The starting design was a 68-residue helical minibinder that lay with its second and third helices across the strands of its target, a DUF2796 domain-containing protein from a Gammaproteobacteria bacterium. The complexes were all modeled, so every structure and binding outcome here is a prediction rather than a measurement.

The target sequence was: MLTLLASAAVTAEQAHVHGSGEVNVAVDEEEVLVELRLTAADAFGFEHAPGDERQHRHVQRVAELLADPARLFTLSPAAECVARASDVDVPWLHDDDNSDPHTRSSGKAHGPAETAAARDHHDEEEHRDVHAEYHFDCGQPKRLRAIDVRVFERLPSVQRLRAQFVTAQRQGVVALTPDYHRLDL

The binder began as: SEEIERENERKLRELKDLINEYAGKLSPAAVRQLRRMYQFARGIGNEELKRLYIKYAEYVLKKKLAKQ

A model of the two together, with the target as the first chain:
Amino acid sequence: MLTLLASAAVTAEQAHVHGSGEVNVAVDEEEVLVELRLTAADAFGFEHAPGDERQHRHVQRVAELLADPARLFTLSPAAECVARASDVDVPWLHDDDNSDPHTRSSGKAHGPAETAAARDHHDEEEHRDVHAEYHFDCGQPKRLRAIDVRVFERLPSVQRLRAQFVTAQRQGVVALTPDYHRLDL
Amino acid sequence: SEEIERENERKLRELKDLINEYAGKLSPAAVRQLRRMYQFARGIGNEELKRLYIKYAEYVLKKKLAKQ
């Protein structure tokens, strides 16, 4: 039983780079930009194209969640922020675009020597990542002190987010986790 | 990462040039806002965050011009 302590001590995200989701925040006067980037493993709990109806429905459910920023981010209530726009890009809702060329996992033991890696390398990462951008407009911007990141409670596969932020006063980087999910601006 | 930096620098030069080109068609307040946004973008150290903000600044410029 305790031989499994290694698995608990090595949280999968930190050991495998899969727990390297990002939240990027820019505050400019009354406007707040929030960008969320997650790997498929963090967003869905798997990193391959959905292989059955249950996995397809799960991808759809995650996409619906990501379209609702109020469930993912709570900006200081006193700042009176309103979401103005969302742009959400979830993989495998566009599988017919190019049949994600990397859905067969990265374990290709016999692939051709190059596999067109130069071009597909960039597309590969974009096709597997979840990307969302949110724009908020705050009626009382001077009262914006923090963003409570609720991604961890909504997407349990996400165990760590690298939060990067910039305001007119300062810039910083903060590691967020389920136990420490408040980004102080 | 090096490619992102180069693209950000290119986009910033383009943004600056567009603000100057269209300054006569924008209100003085809009010009001041866009120039402040340009300077703010230059000060962003993280290249992914800079990319996000530049994209936003481009959107604001287009929106201000459309109100003409």

From the binder's second helix, Arg36 paired with target Asp28 and Glu29, while Phe40 rested on target residues 166 to 168. From the third, Leu49 and Leu52 lay on the strands, and Glu48, Arg51 and Lys55 formed salt bridges with target Arg37, Glu35 and Glu133, respectively.

The first variant put isoleucine in place of the binder's Tyr53, which had leaned on target Asp28 and hydrogen-bonded to it. Predicted affinity rose, making this the best design so far. Ile53 sat against target Ala26, and the binder's backbone hydrogen bonds to target Gln171 disappeared. A compact hydrophobic side chain may have fitted this spot better than a long aromatic one.

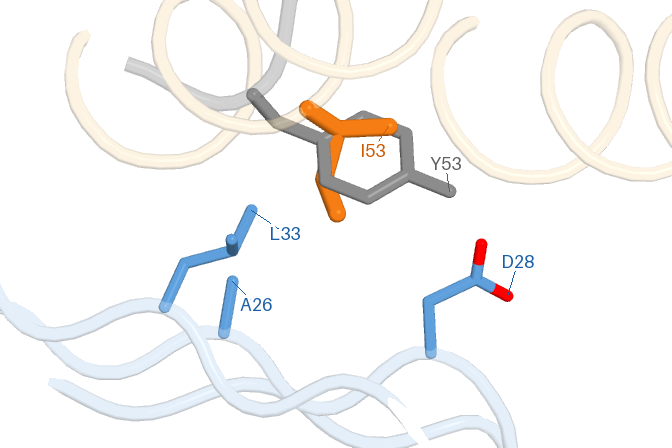
Isoleucine in place of Tyr53 near target Ala26, Asp28 and Leu33, with the old side chain gray, the new one orange and target residues blue. These views use one predicted model apiece and draw its polar contacts as dashes; some don't hold up in repeat predictions, and the text doesn't count them.

Next came glutamine in place of Phe40, whose ring now covered target Asp28, Val166 and Thr167. The mutation was predicted to diminish binding and was dropped. Gln40 hydrogen-bonded to the backbone of target Thr167, but that apparently did not repay the loss of a broad nonpolar surface.

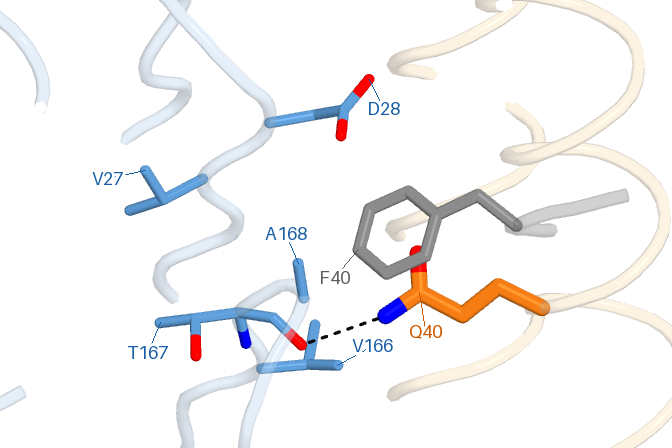
Glutamine in place of Phe40, beside target Asp28, Val166 and Thr167.

On the third helix, isoleucine was tried in place of Lys55, the salt-bridge partner of target Glu133. Predicted affinity fell sharply, and lysine stayed. The binder could not be placed reliably, so the missing charge pair was only a plausible cause.

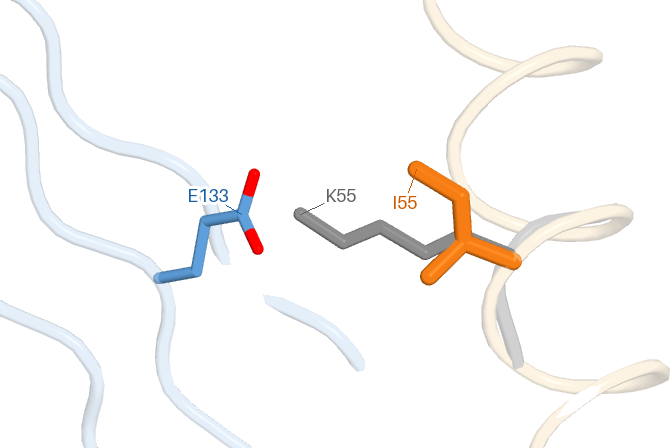
Isoleucine in place of Lys55 near target Glu133, with the variant laid onto the earlier pose.

Another variant had isoleucine in place of Phe40, again removing the ring from target Asp28, Val166 and Thr167. The predicted effect was negative, so phenylalanine remained. Ile40 only grazed target Asp28 and Val166, suggesting that hydrophobicity was insufficient without the ring's reach.

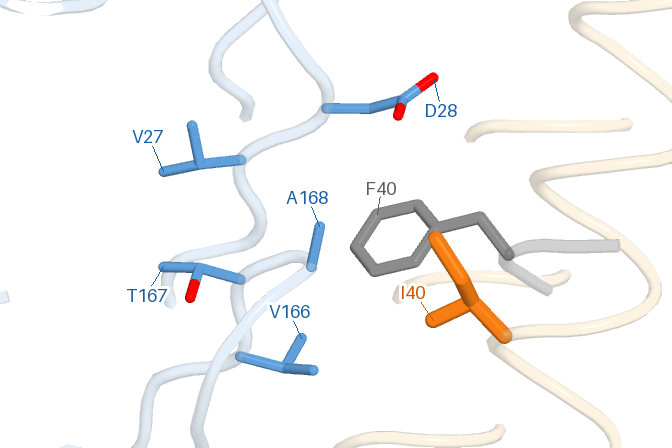
Isoleucine in place of Phe40, with target Asp28, Val166 and Thr167.

Then came methionine in place of Leu52, which touched target Ala26, Leu33 and Glu35. This was predicted to boost binding greatly, and it became the best design so far. Met52 lay across target Asn24, Leu33, Val34 and Glu35. Its longer, flexible chain probably followed the sheet's surface more closely than branched leucine could.

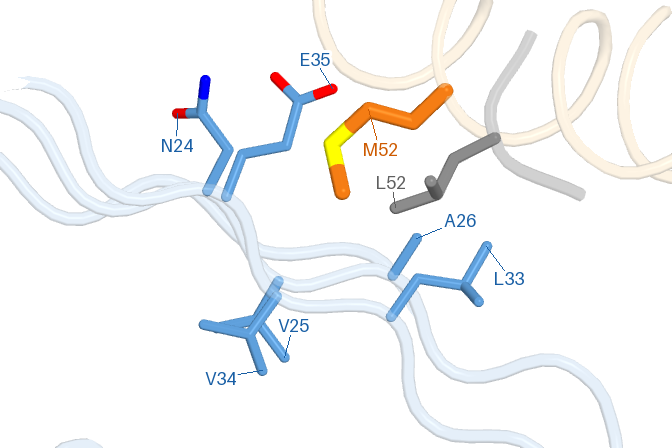
Methionine in place of Leu52, over target Asn24, Leu33, Val34 and Glu35.

The following variant combined asparagine in place of Leu49 with valine in place of Tyr56. The leucine had contacted target Asn24 and residues 164 to 166, and the tyrosine target Glu31, Leu33 and His135. The pair was predicted to be very damaging and was discarded. In a different pose, Asn49 hydrogen-bonded to target Glu22, Asn24 and Arg37, while Val56 met target Ala26. Lost nonpolar surface may have mattered, though neither mutation could be blamed individually.

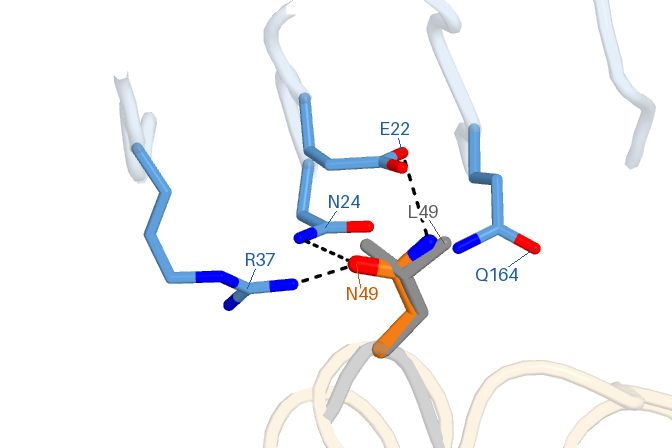
Asparagine in place of Leu49 near target Glu22, Asn24, Arg37 and Gln164, with the old binder laid onto the new pose.

Arginine was then tried in place of Gln33, which had no lasting contact with the target. It was expected to reduce affinity and was set aside. Arg33 did form a salt bridge with target Glu31, so the contacts left the loss unexplained.

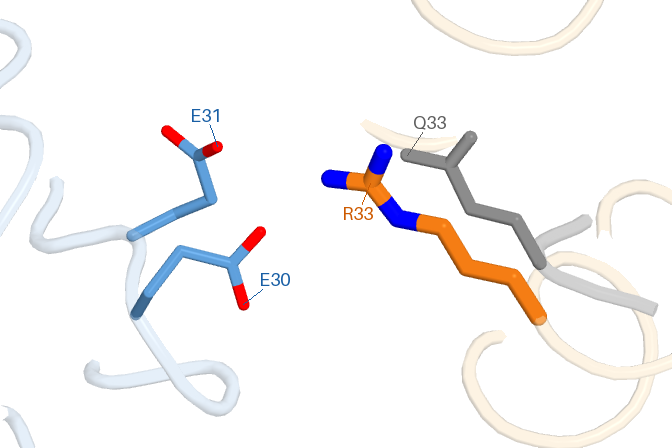
Arginine in place of Gln33, near target Glu30 and Glu31.

Proline in place of Glu47 altered another residue without a steady target partner. It was predicted to be tolerated, with no real gain, and was not kept. Pro47 also stayed clear of the target, and its position at the start of a helix probably accommodated the rigid ring.

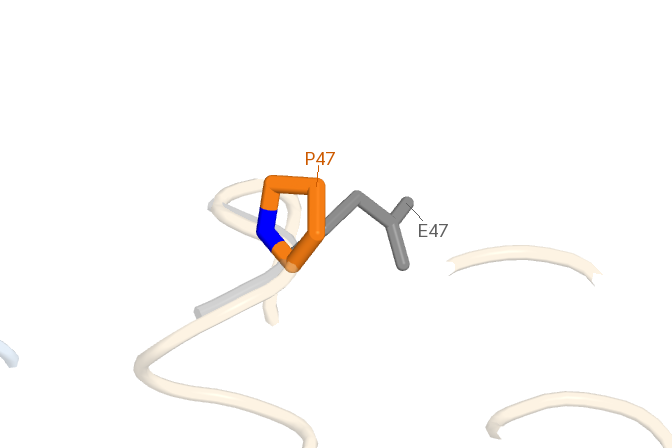
Proline in place of Glu47, with no target residue close enough to draw.

Tyrosine in place of Phe40 added a hydroxyl to the ring lying on target Asp28, Val166 and Thr167. The predicted effect was strongly negative, and the mutation was rejected. No dependable pose emerged, although one possibility was that the site had no room for the extra polar group.

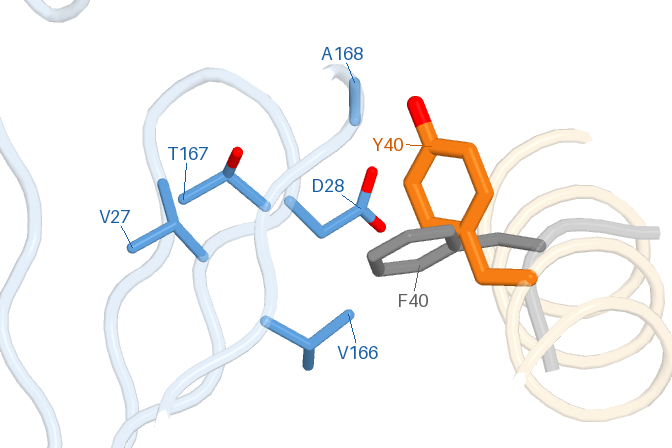
Tyrosine in place of Phe40, near target Asp28, Val166 and Thr167.

Leucine in place of Arg36 removed the charge that paired with target Asp28 and Glu29. This was expected to reduce affinity severely, so arginine stayed. The binder adopted another pose, with Leu36 merely brushing target residues 166 to 171. The salt bridges had probably helped hold the second helix in position.

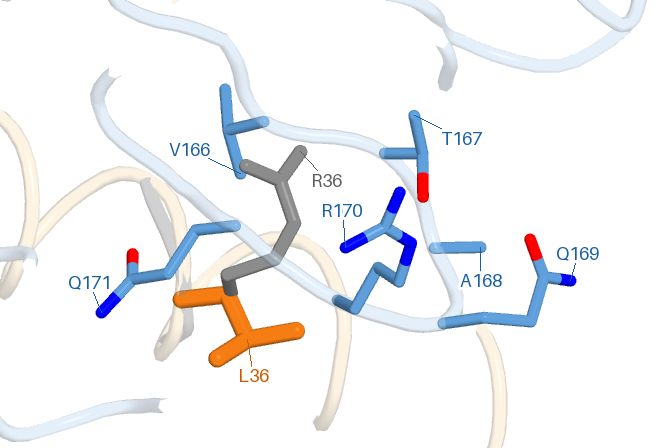
Leucine in place of Arg36 beside target Val166 through Gln171, with the old binder laid onto the new pose.

Next, leucine in place of Lys55 took away the bridge to target Glu133. Predicted affinity fell steeply, and this too was dropped. The model again settled on no trustworthy arrangement. Because leucine suits helices well, lost charge seemed a likelier explanation for both Lys55 results than a disturbed helix.

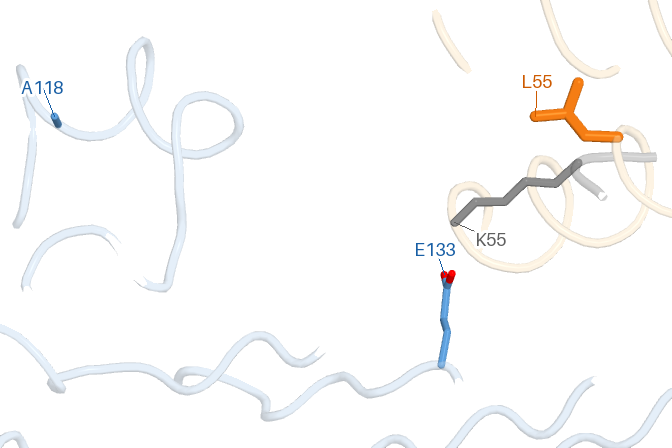
Leucine in place of Lys55, with target Ala118 and Glu133.

One variant carried lysine in place of Glu21, which had no steady target contact, and isoleucine in place of Gly45, which skimmed target Gln171. Predicted affinity was essentially unchanged, and neither was retained. Lys21 found no partner, while Ile45 rested against target Gln171 and made a backbone hydrogen bond to it, with no evident net benefit.

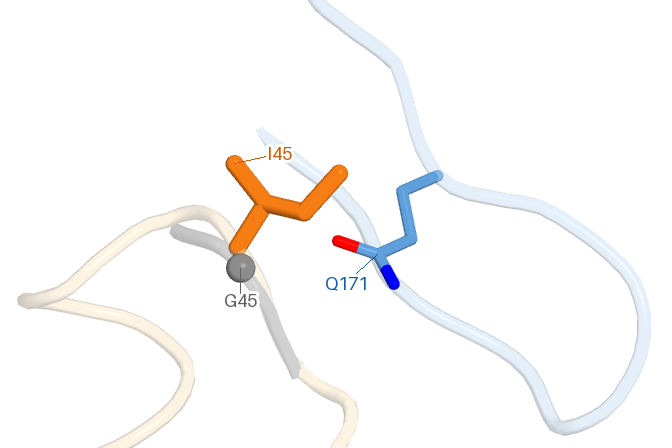
Isoleucine in place of Gly45, next to target Gln171.

Arginine in place of Gln33, a residue still without a steady partner, was then combined with leucine in place of Tyr56, which lay on target Glu31, Leu33 and His135. Together they were expected to enhance affinity, and this became the best design so far. The pose shifted: Leu56 settled on target Ala26, Val27, Asp28 and Glu31, and Arg33 formed salt bridges with target Asp28, Glu29 and Glu30. Since arginine alone had been unfavorable, the smaller residue at 56 may have let it reach that acidic cluster. Leucine was never tested alone.

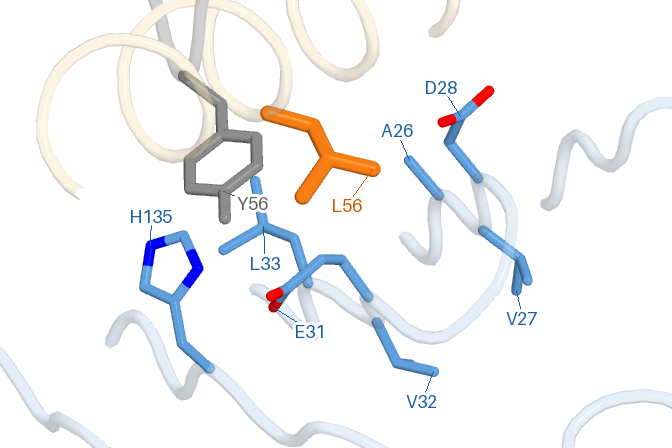
Leucine in place of Tyr56, among target Ala26, Val27, Asp28 and Glu31.

From there, arginine in place of Leu49 was paired with glutamate in place of Leu56. These leucines had covered target residues 164 to 166 and Gln171, and the patch from target Ala26 to Glu31, respectively. The variant was predicted to diminish binding drastically and was abandoned. The binder moved elsewhere, with Arg49 bridging to target Asp68 and Glu56 hydrogen-bonding to target Ser86. Target Asp28 and Glu31 may have repelled the glutamate at the original site, but its effect was not isolated.

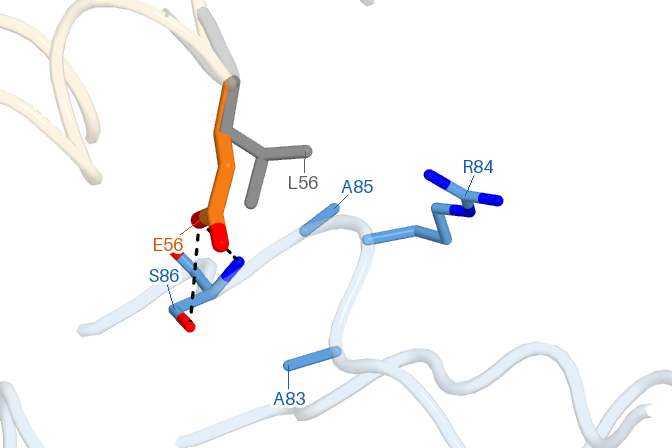
Glutamate in place of Leu56 near target Arg84, Ala85 and Ser86, with the old binder laid onto the new pose.

In the binder's loop, histidine was tried in place of Asn46, which hydrogen-bonded to target Gln164. The predicted effect was neutral, and asparagine stayed. His46 made the same bond, so either polar side chain seemed adequate.

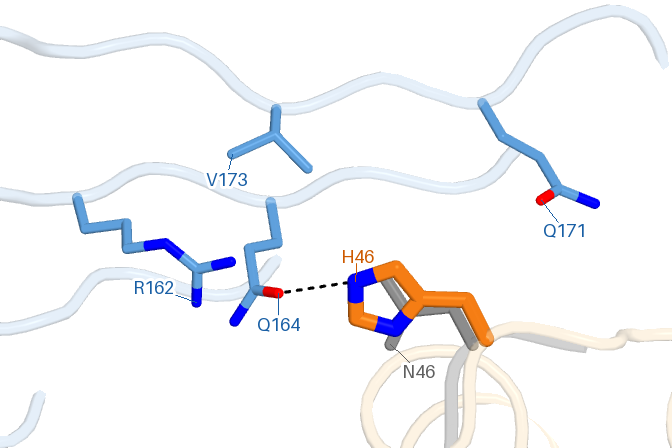
Histidine in place of Asn46, beside target Gln164.

Lysine in place of Leu49 brought a charge to the residue touching target Gln164, Phe165, Val166 and Gln171. It was predicted to be tolerated but offered no advantage, and was not adopted. Lys49 still lay along target Gln164, Val166 and Gln171, its hydrocarbon stem probably standing in for leucine.

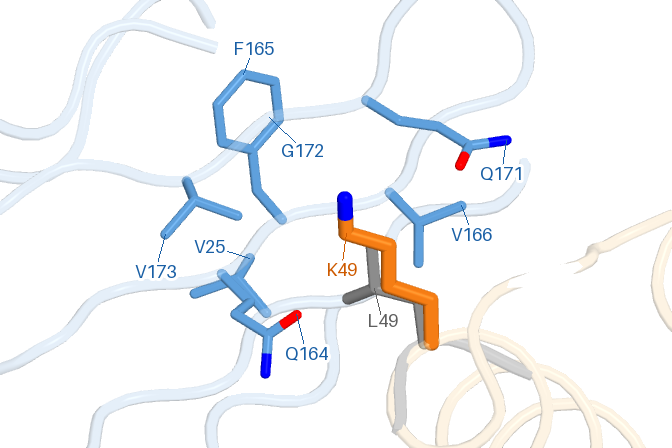
Lysine in place of Leu49, with target Gln164, Val166 and Gln171.

Tyrosine in place of Arg51 came together with asparagine in place of Met52. The arginine had paired with target Glu35, and the methionine had spanned target residues 24 to 26, Leu33 and Glu35. Predicted affinity fell a long way, and both were discarded. Tyr51 hardly reached target Glu35, and Asn52 retained only target Leu33. Either the lost salt bridge or the reduced packing could have been responsible.

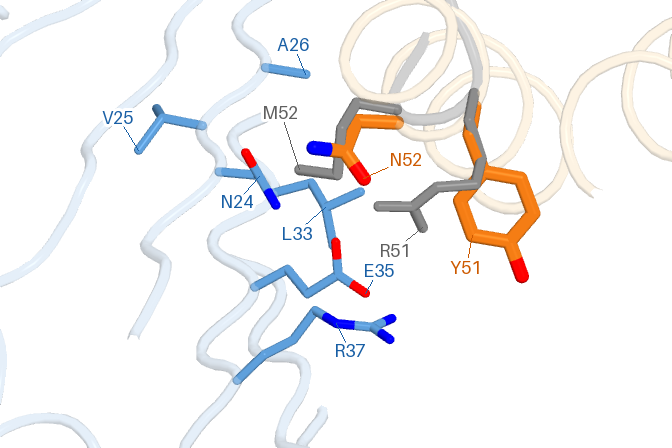
Tyrosine in place of Arg51 and asparagine in place of Met52, near target Leu33, Glu35 and Arg37.

Threonine in place of Glu48 removed a residue that paired with target Arg37 but also sat near the like charge of target Glu35. Predicted affinity held about level, and glutamate remained. Thr48 touched target Asn24 and Gln164, and those contacts, with relief from repulsion, may have offset the lost bridge.

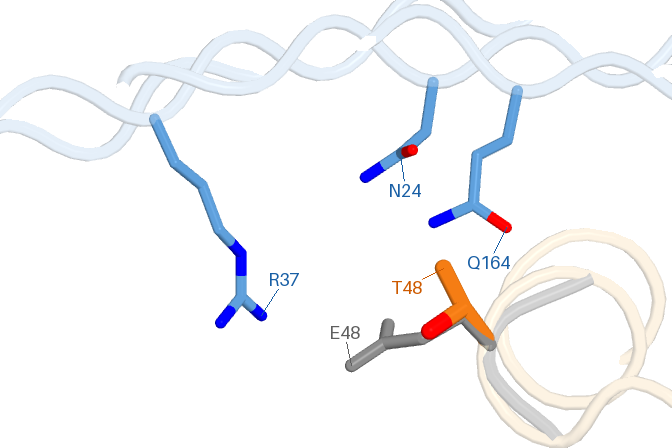
Threonine in place of Glu48, among target Asn24, Arg37 and Gln164.

The best design overall carried Arg33, Met52, Ile53 and Leu56. It had a confidently modeled interface and was predicted to bind far better than the starting design.

Its sequence was: SEEIERENERKLRELKDLINEYAGKLSPAAVRRLRRMYQFARGIGNEELKRMIIKLAEYVLKKKLAKQ

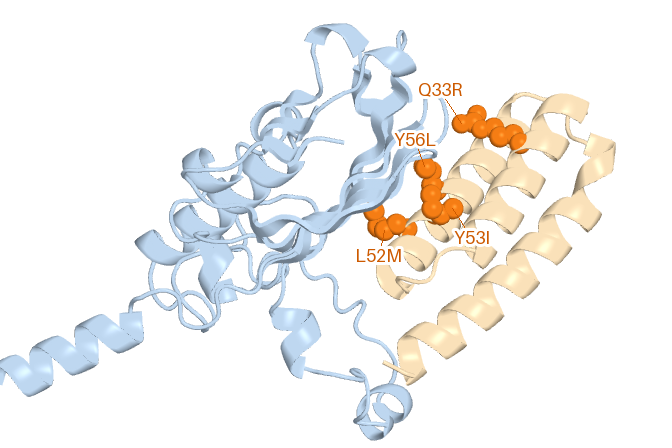
The final complex, with the target pale blue, the binder pale orange and side chains that differ from the start as orange spheres.

For this target, the predictions favored a nonpolar center bordered by positive charge. In the center, the binder did best with flexible methionine at 52, across the strands bearing target Ala26 and Leu33, compact isoleucine at 53, and phenylalanine at 40 against target Val166. Position 49 accepted leucine or lysine, both able to offer a hydrocarbon surface.

Around that center, the predictions favored the binder's Arg36 facing target Asp28 and Glu29, and Lys55 facing target Glu133. Arginine at 33 helped only in company with leucine at 56, while positions 46 to 48 tolerated the mutations tried. The predictions argued against exchanging Arg36 or Lys55 for hydrophobic residues, replacing Phe40 even with tyrosine, or making several central contacts polar or smaller at once.